Biochemist: The target is 4-carboxymuconolactone decarboxylase from Paenibacillus: MSDSSKELTIAQKNFGDFAPKIVELTDDVLFGDIWKREELSPRDRSLITISSLITGGNTQQLKNHLNLAKQNGLTEEELIEVMTHLAFYAGWPKAMSALTVAKEVFSTEK

The starting nanobody, numbered sequentially along its chain, is: DVQLQESGGGLVQAGGSLRLSCAASGSTSYFFSMGWWRQAPGKEREFVARINMFGLIRLADSVKGRFTISIDSAENTLALQMNRLKPEDTAVYYCFAEGNDDYWGQGTQVTVSS

Backbone model:
């Protein structure tokens, strides 16, 4: 047994031994196939994904998808507008939670 | 336009450690996953480790328990900590990034002497 504190953190993120099928599907199907399909642009896929994460209250995954959305052509101003818009459809607390995440993500320098 | 720059390779004695780094630069710097592949002379390139944007990690069986992959979000760099190195780990190590397109680094030589 090596460094147990480091291994615990890595083991929590290393699902390859614990849940190998979902990791395989995430890498090979979600990212390797679905996100690369041309029926929707990467920009549109980011908008849909972010809207779903905000509506479901899944703020942990939202950080990663805000960065990906910027890469896919969405501006920080547009992403703030998505959250403003969703306050009226997903609810104010979920929109404010999303804005809190966005403030943290956008304040990390580019 | 994306560039991947590996660093940290070198010569090390068996049982030793090395830490490889890979910095991504260019117009696309956020990816679905990043990882490491390696190629020994006369062999096919083989998978070593991958971490995706959700933080989910895959490791090749031959390196489990010895290698650790991580992303340093403050420096936007991928790292591979290689411990208890064996002569069989000698190879050129390539940084790999998967986004809408796939990107490869130039490679860094790791040589483990017995």
């Amino acid at each position: 047994m090596s460094d147990s504190s480091k291994e615990l953190t890595i083991a929590q993120k290393n699902f390859g031994d614990f849940a190998p099928k979902i990791v395989e599907l995430t890498d090979d199907v979600l990212f390797g196939d679905i996100w690369k399909r041309e029926e929707l642009s990467p920009r549109d896929r980011s908008l849909i994904t972010i809207s779903s994460l905000i509506t479901g209250g899944n703020t942990q995954q939202l950080k990663n998808h805000l960065n990906l959305a910027k890469q896919n052509g969405l501006t920080e101003e547009e992403l703030i507008e998505v959250m403003t818009h969703l306050a009226f459809y997903a609810g104010w607390p979920k929109a404010m939670s999303a804005l809190t995440v966005a403030k943290e993500v956008f304040s990390t320098e580019k | 336009d994306v560039q991947l720059q590996e660093s940290g390779g070198g010569l090390v004695q068996a049982g030793g450690s090395l830490r490889l780094s890979c910095a991504a630069s260019g117009s696309t710097s956020y990816f679905f996953s990043m990882g490491w592949w390696r190629q020994a002379p006369g062999k096919e390139r083989e998978f070593v480790a991958r971490i995706n944007m959700f933080g989910l990690i895959r490791l090749a069986d031959s390196v489990k328990g010895r290698f650790t992959i991580s992303i340093d979000s403050a420096e936007n760099t991928l790292a591979l900590q290689m411990n208890r190195l064996k002569p069989e780990d000698t190879a050129v190590y390539y940084c790999f990034a998967e986004g809408n397109d796939d990107y490869w680094g130039q490679g860094t030589q790791v040589t483990v002497s017995s």

Structural biologist: Every structure and outcome here is computed rather than measured, with each effect judged by comparing predicted interfaces.

Biochemist: What does the binder substitution Asn100 to Gln, in CDR3, do?

Structural biologist: It is predicted to boost binding. The residue stays against target Pro42 but trades a hydrogen bond to Asn72 for one to the Trp35 backbone, perhaps through its longer reach. Binder Ile51 also meets target Ala11. This becomes the running best.

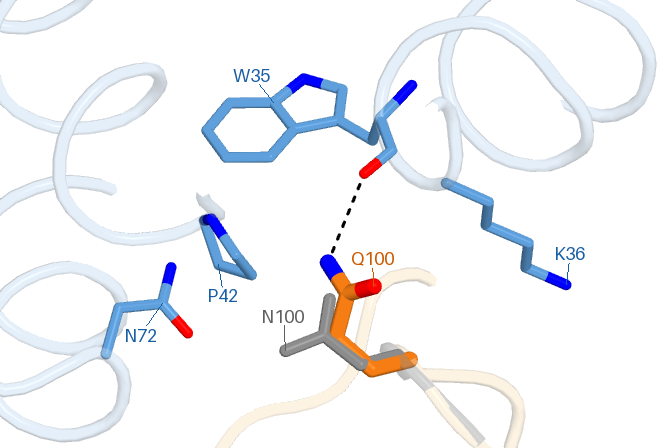
Asn100 to Gln, with the old side chain gray, the new one orange, and target Trp35, Pro42 and Asn72 blue. Here and below, any dashes link polar atoms that lie close in one sampled model; the discussion ignores those that don't recur across predictions.

Biochemist: And Tyr30 to Trp in CDR1, with Asn52 to Met in CDR2?

Structural biologist: That ranks far worse, with no reliable placement on the target. Tyr30 hydrogen-bonds to target Asn67 and, through its backbone, Gln71, while Asn52 bonds to target Asp27 beside Phe31. Methionine cannot replace that bond, though either substitution could be responsible.

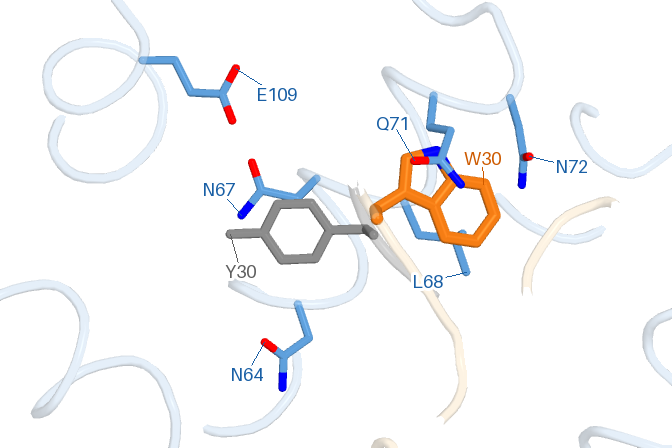
Tyr30 to Trp, overlaid on the earlier pose near target Asn67, Leu68 and Gln71.

Biochemist: What about Phe54 to Trp in CDR2?

Structural biologist: Predicted binding is about the same. The larger ring keeps target Phe31 and Gln61 and adds a hydrogen bond to His65, but leaves Thr26 and Leu30, so gains and losses may cancel. Phe54 stays.

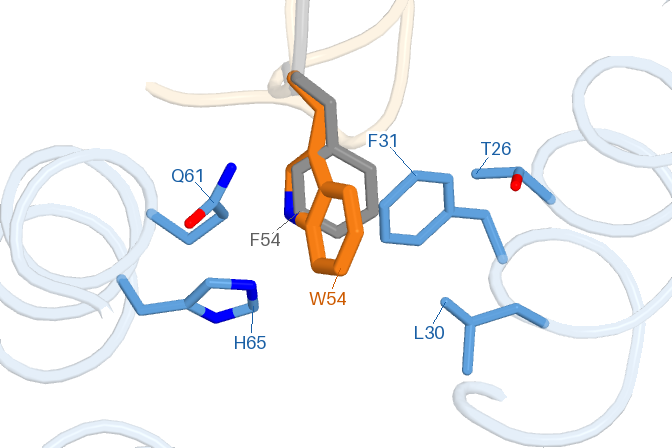
Phe54 to Trp among target Thr26, Leu30, Phe31, Gln61 and His65.

Biochemist: And Leu56 to Phe, in the same loop?

Structural biologist: The ranking hardly moves, and leucine remains. Both side chains rest against target Phe15 and Val23, but phenylalanine gives up Thr26. This greasy patch seems to gain nothing from a ring.

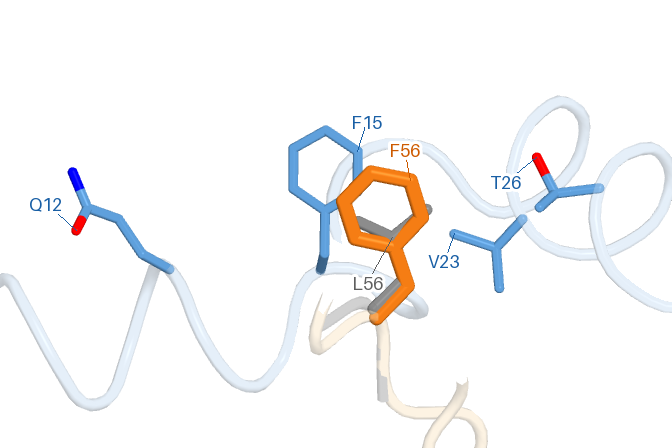
Leu56 to Phe beside target Phe15, Val23 and Thr26.

Biochemist: How does Tyr30 to Arg fare with Phe54 to Asn?

Structural biologist: The pair is predicted to diminish binding sharply, leaving no trustworthy pose. Phe54 lies against target Thr26, Leu30, Phe31 and Gln61, a largely nonpolar surface that probably suits asparagine poorly. The arginine may contribute too.

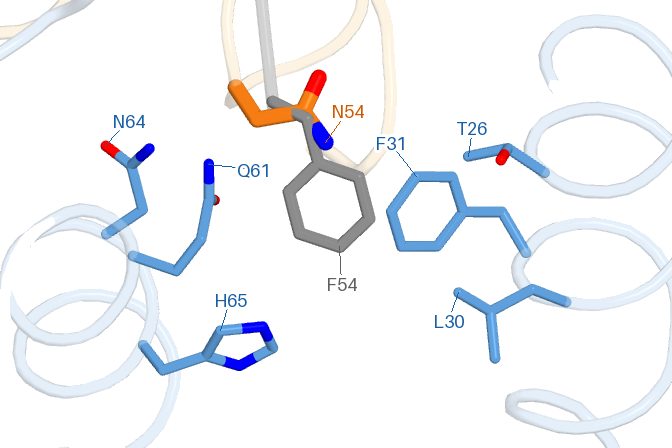
Phe54 to Asn, overlaid on the earlier pose near target Thr26, Leu30 and Phe31.

Biochemist: What happens with Asn52 to His alone?

Structural biologist: It ranks far worse, and the binder's position becomes uncertain. This isolates position 52 as sensitive. Asparagine's small amide bonds to target Asp27 while fitting against Phe31, and a bulkier ring presumably cannot do both.

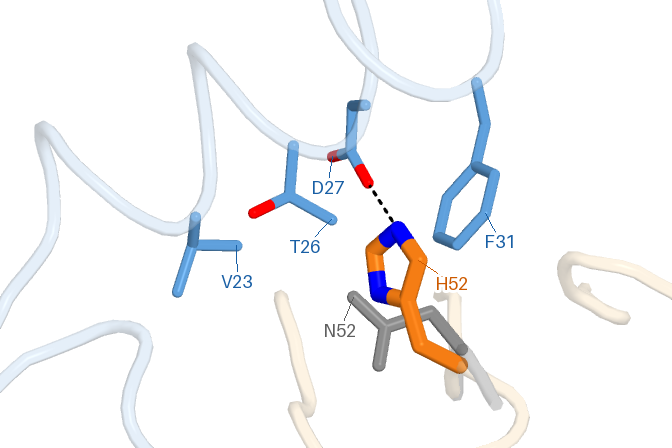
Asn52 to His near target Asp27 and Phe31.

Biochemist: Suppose Ser29 to Leu and Phe32 to Leu, in CDR1, join Phe54 to Asn and Leu56 to Phe?

Structural biologist: Predicted binding falls steeply, with no dependable complex. Binder Phe32 contacts target Phe31, Trp35 and Leu68, and binder Phe54 also meets that Phe31. Removing both rings may undo the hydrophobic core, although four substitutions obscure the cause.

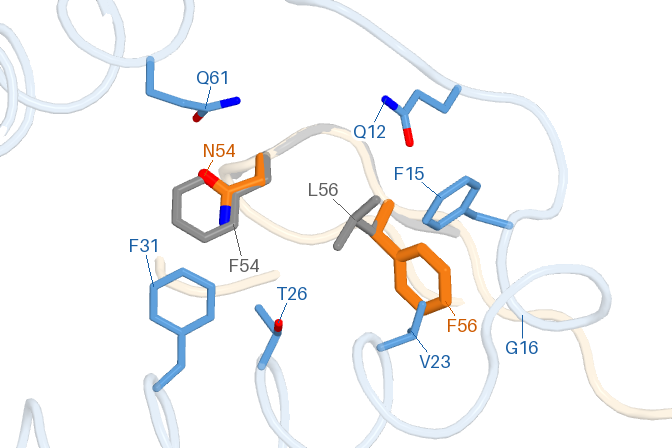
Leu56 to Phe and Phe54 to Asn, overlaid on the earlier pose near target Phe15, Val23 and Phe31.

Biochemist: What about Tyr30 to Val and CDR2's Met53 to Leu, plus Glu98 to Thr and Gly99 to Tyr in CDR3?

Structural biologist: That step ranks about level and is not kept. Val30 gains target Leu68, while Tyr99 reaches target Lys36, Leu68 and Asn72. However, Leu53 loses target His65 and Leu68, Thr98 turns a salt bridge with target Lys36 into a hydrogen bond, and the bridges to target Asp28 disappear. These may offset the gains.

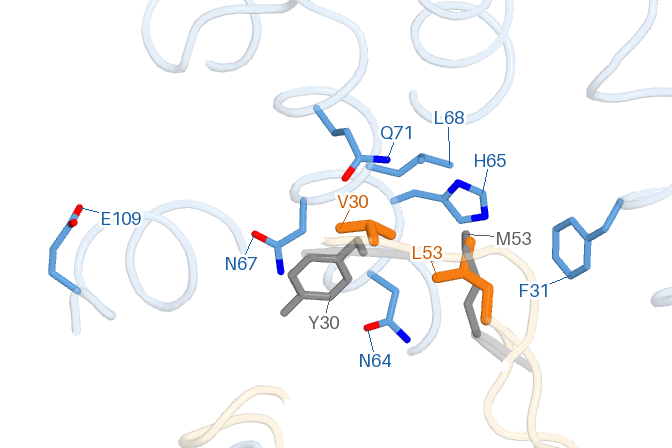
Met53 to Leu and Tyr30 to Val near target Phe31, Asn64, Asn67 and Leu68.

Biochemist: And Tyr30 to Leu with Asn52 to Met?

Structural biologist: This ranks far worse, without a convincing pose. Position 30 is not cleared, but given the histidine result, I suspect the loss of Asn52's bond to target Asp27.

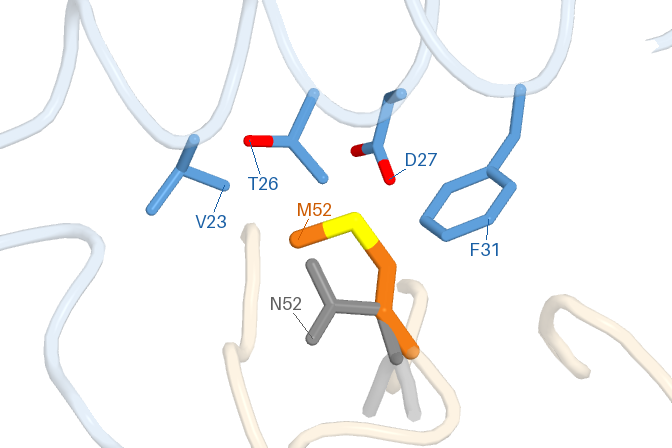
Asn52 to Met beside target Asp27 and Phe31.

Biochemist: What does Phe32 to Leu do alongside Met53 to Leu?

Structural biologist: Together they are predicted to diminish binding. Both leucines still touch target Phe31, but neither reaches Leu68, and binder Thr28 and Tyr30 lose contacts with target Gln71. Reach seems to matter as well as hydrophobicity.

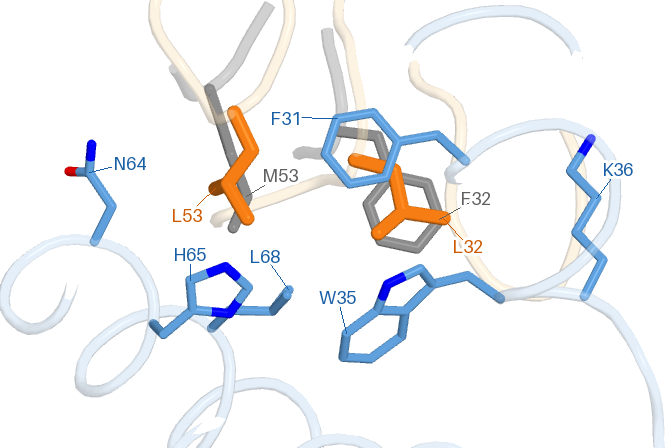
Met53 to Leu and Phe32 to Leu around target Phe31, Trp35 and Leu68.

Biochemist: How about Ser29 to Asn, with Asp102 to Glu in CDR3?

Structural biologist: Predicted binding is essentially unchanged, and neither is adopted. Position 29 bonds to target Gln71 through its backbone, which asparagine preserves. Glu102 loses aspartate's salt bridge to target Lys36, suggesting that bridge is dispensable.

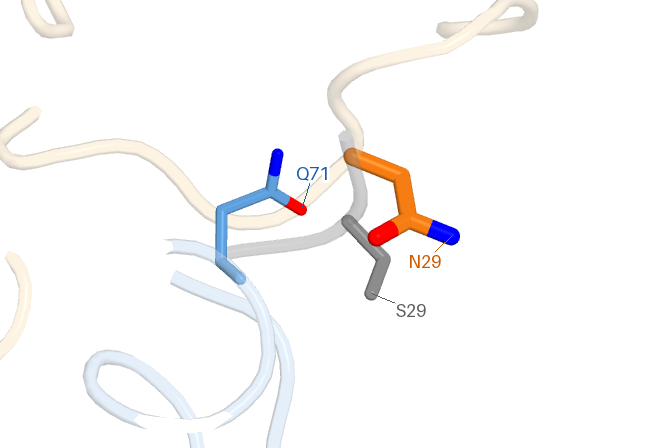
Ser29 to Asn next to target Gln71.

Biochemist: And Tyr30 to Val with Phe54 to Leu?

Structural biologist: The pair ranks better and joins Gln100 in the running best. Val30 drops the hydrogen bond to target Asn67 but still touches it, adds Leu68 and keeps its backbone bond to Gln71. Leu54 retains target Thr26, Phe31 and Gln61, losing Leu30. Binder Ile51 shifts from target Ala11 to Gln12. Compact nonpolar side chains seem to fit, though neither earns separate credit.

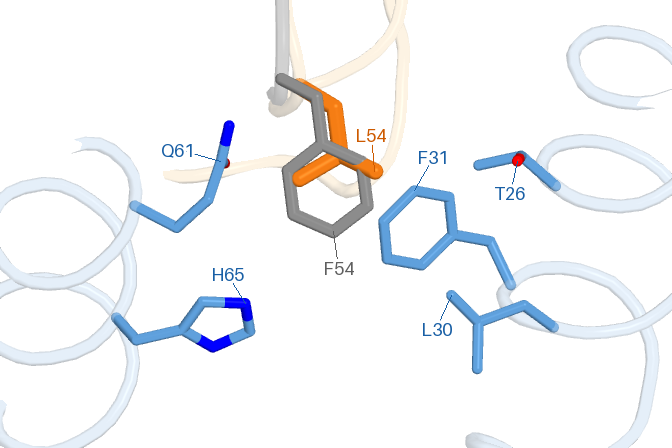
Phe54 to Leu among target Thr26, Leu30, Phe31 and Gln61.

Biochemist: From there, what about Val30 to Asn with Ile51 to Ser in CDR2?

Structural biologist: They are predicted to diminish binding. Asn30 adds a hydrogen bond to target Gln71 but leaves Leu68, and Ser51 loses isoleucine's contact with target Gln12. The new bond apparently cannot repay the lost packing.

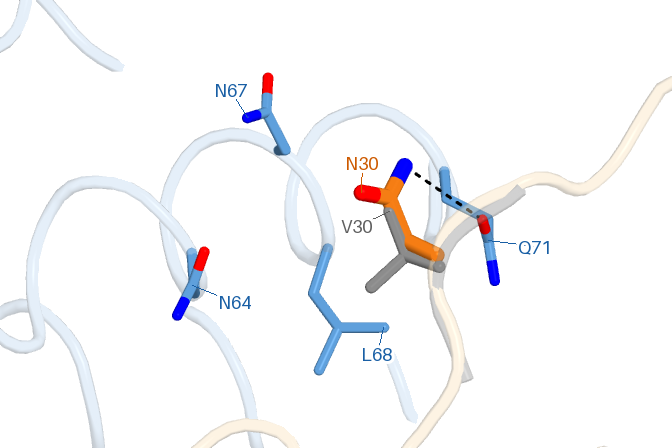
Val30 to Asn near target Asn67, Leu68 and Gln71.

Biochemist: What follows from Ser29 to Ile, Asn52 to Thr, Leu54 to Asp and CDR2's Ile57 to Val?

Structural biologist: The design ranks far worse and cannot be placed reliably. It removes Asn52's amide and puts a charge where Leu54 meets target Phe31, both plausible causes. Trimming Ile57, which touches target Gln12 and Lys13, could also matter.

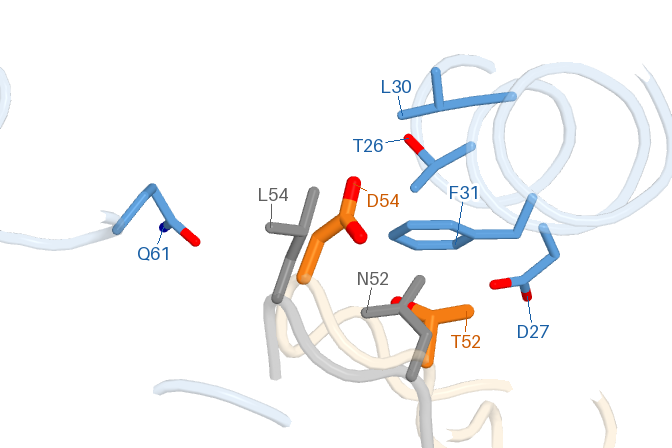
Leu54 to Asp and Asn52 to Thr, overlaid on the earlier pose near target Asp27 and Phe31.

Biochemist: And Thr28 to Ala alone, in CDR1?

Structural biologist: It makes little difference to the ranking, so the running best stands. Threonine leans on target Gln71 whereas alanine only grazes it, so that contact appears to count for little.

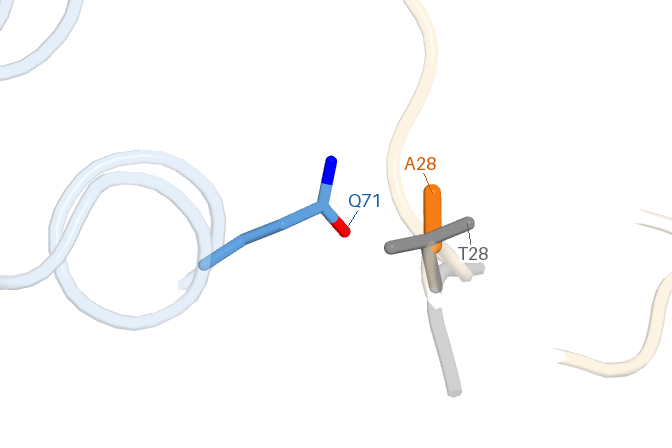
Thr28 to Ala beside target Gln71.

Biochemist: What if Thr28 to Ala comes with Phe32 to Tyr, Gly99 to Leu and CDR1's Ser33 to Ile?

Structural biologist: This step is predicted to boost binding, and all four carry forward. Tyr32 keeps target Phe31 and Trp35 and exchanges Lys36 for Leu68. Ile33 rests against target Asp27, where serine has no steady contact, while Leu99 only brushes target Lys36 and Gln71. Binder Arg50 and Arg58 lose their bridges to target Asp28, and Gln100 its bond to target Trp35. Added CDR1 packing may outweigh those losses, but its contribution is not isolated.

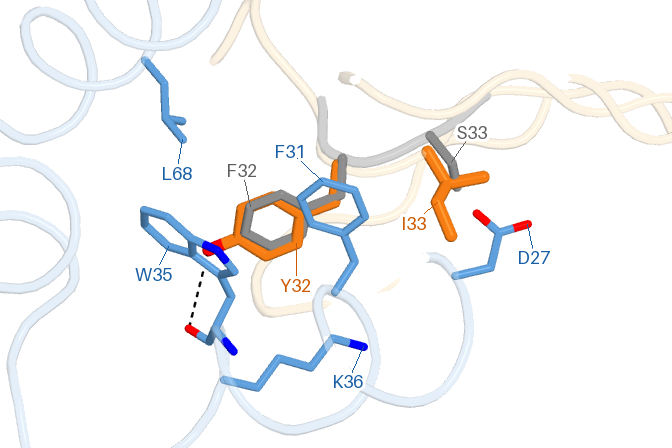
Phe32 to Tyr and Ser33 to Ile near target Asp27, Phe31, Trp35 and Leu68.

Biochemist: How does Tyr32 to Leu with Met53 to Leu compare?

Structural biologist: It ranks worse. Both positions lose target Leu68, as with the earlier leucine pair, strengthening the inference that reaching it matters.

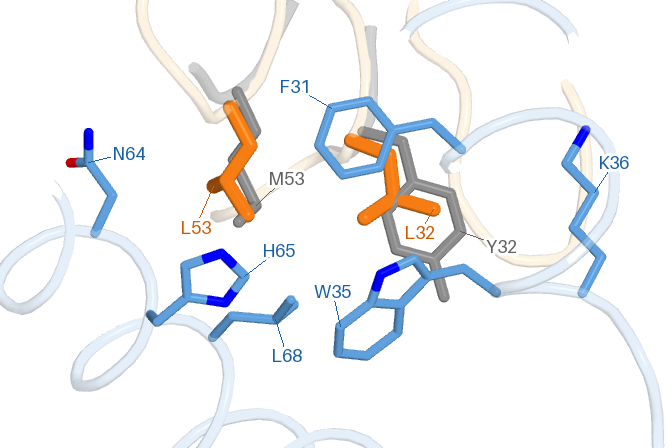
Met53 to Leu and Tyr32 to Leu around target Phe31, Trp35 and Leu68.

Biochemist: And Tyr32 to Gly, with Gly55 to Asp in CDR2?

Structural biologist: They are predicted to diminish binding greatly. Glycine gives up nearly all the ring's contact with target Phe31, Trp35 and Leu68, probably leaving a gap. Position 55 goes from grazing target Gln12 to grazing Lys13 and Asn64, though aspartate could also strain the loop.

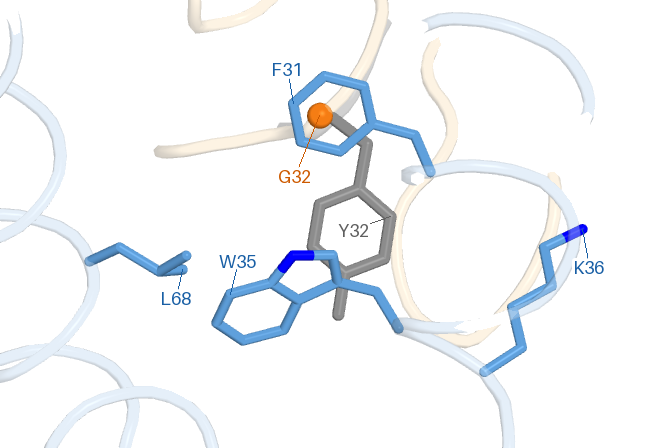
Tyr32 to Gly facing target Phe31, Trp35 and Leu68.

Biochemist: What about Leu59 to Phe in CDR2, with Leu99 to Trp?

Structural biologist: That ranks worse. Phe59 gains target Asn14 and Trp99 settles against target Gln71, where the leucines make little or no contact, so the contacts do not explain the decline.

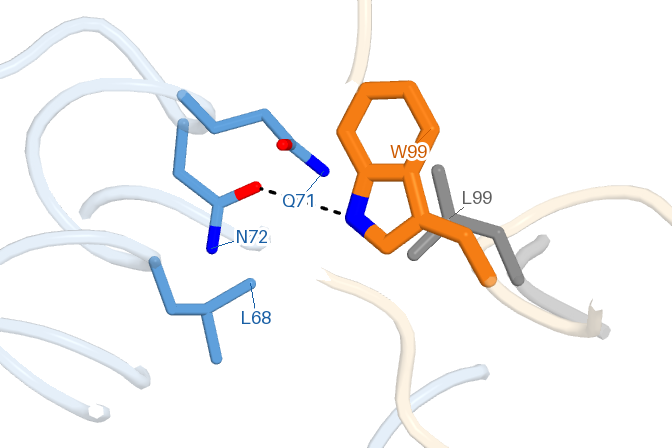
Leu99 to Trp near target Leu68, Gln71 and Asn72.

Biochemist: Which design is best overall?

Structural biologist: The one carrying Ala28, Val30, Tyr32, Ile33, Leu54, Leu99 and Gln100. It ranks far better than the start, with moderate confidence in its predicted interface. Its sequence is: DVQLQESGGGLVQAGGSLRLSCAASGSASVFYIMGWWRQAPGKEREFVARINMLGLIRLADSVKGRFTISIDSAENTLALQMNRLKPEDTAVYYCFAELQDDYWGQGTQVTVSS

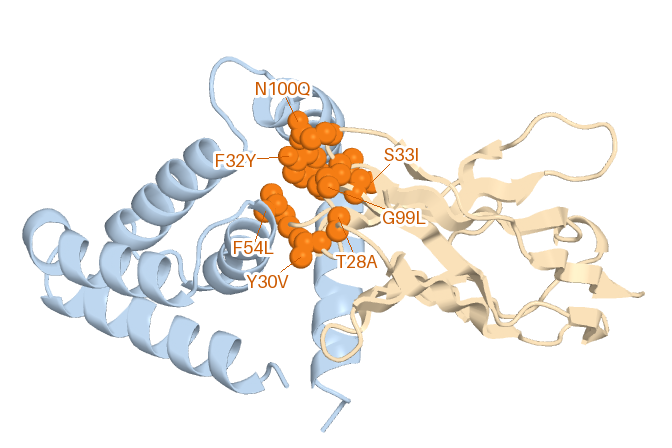
The final complex, with the target pale blue, the binder pale orange and side chains differing from the start as orange spheres.

Biochemist: So what does this target want from a binder?

Structural biologist: The predictions favor hydrophobic cover over target Phe31, Trp35 and Leu68. On the binder, that means an aromatic at 32, methionine's reach at 53, valine at 30 and a nonpolar residue at 54. Leucine or phenylalanine at 56 covers target Phe15 and Val23.

They also favor keeping binder Asn52 bonded to target Asp27, accompanied by Ile33 and salt bridges from Arg50 and Arg58. Binder Glu98 and framework Lys64 pair with target Lys36 and Asp17, though neither is tested alone. Binder positions 28 and 102 look more forgiving.

The predictions argue against replacing Asn52 and, on the evidence of combined substitutions, against removing the ring at 32, putting asparagine or aspartate at 54, or enlarging 59 and 99 together.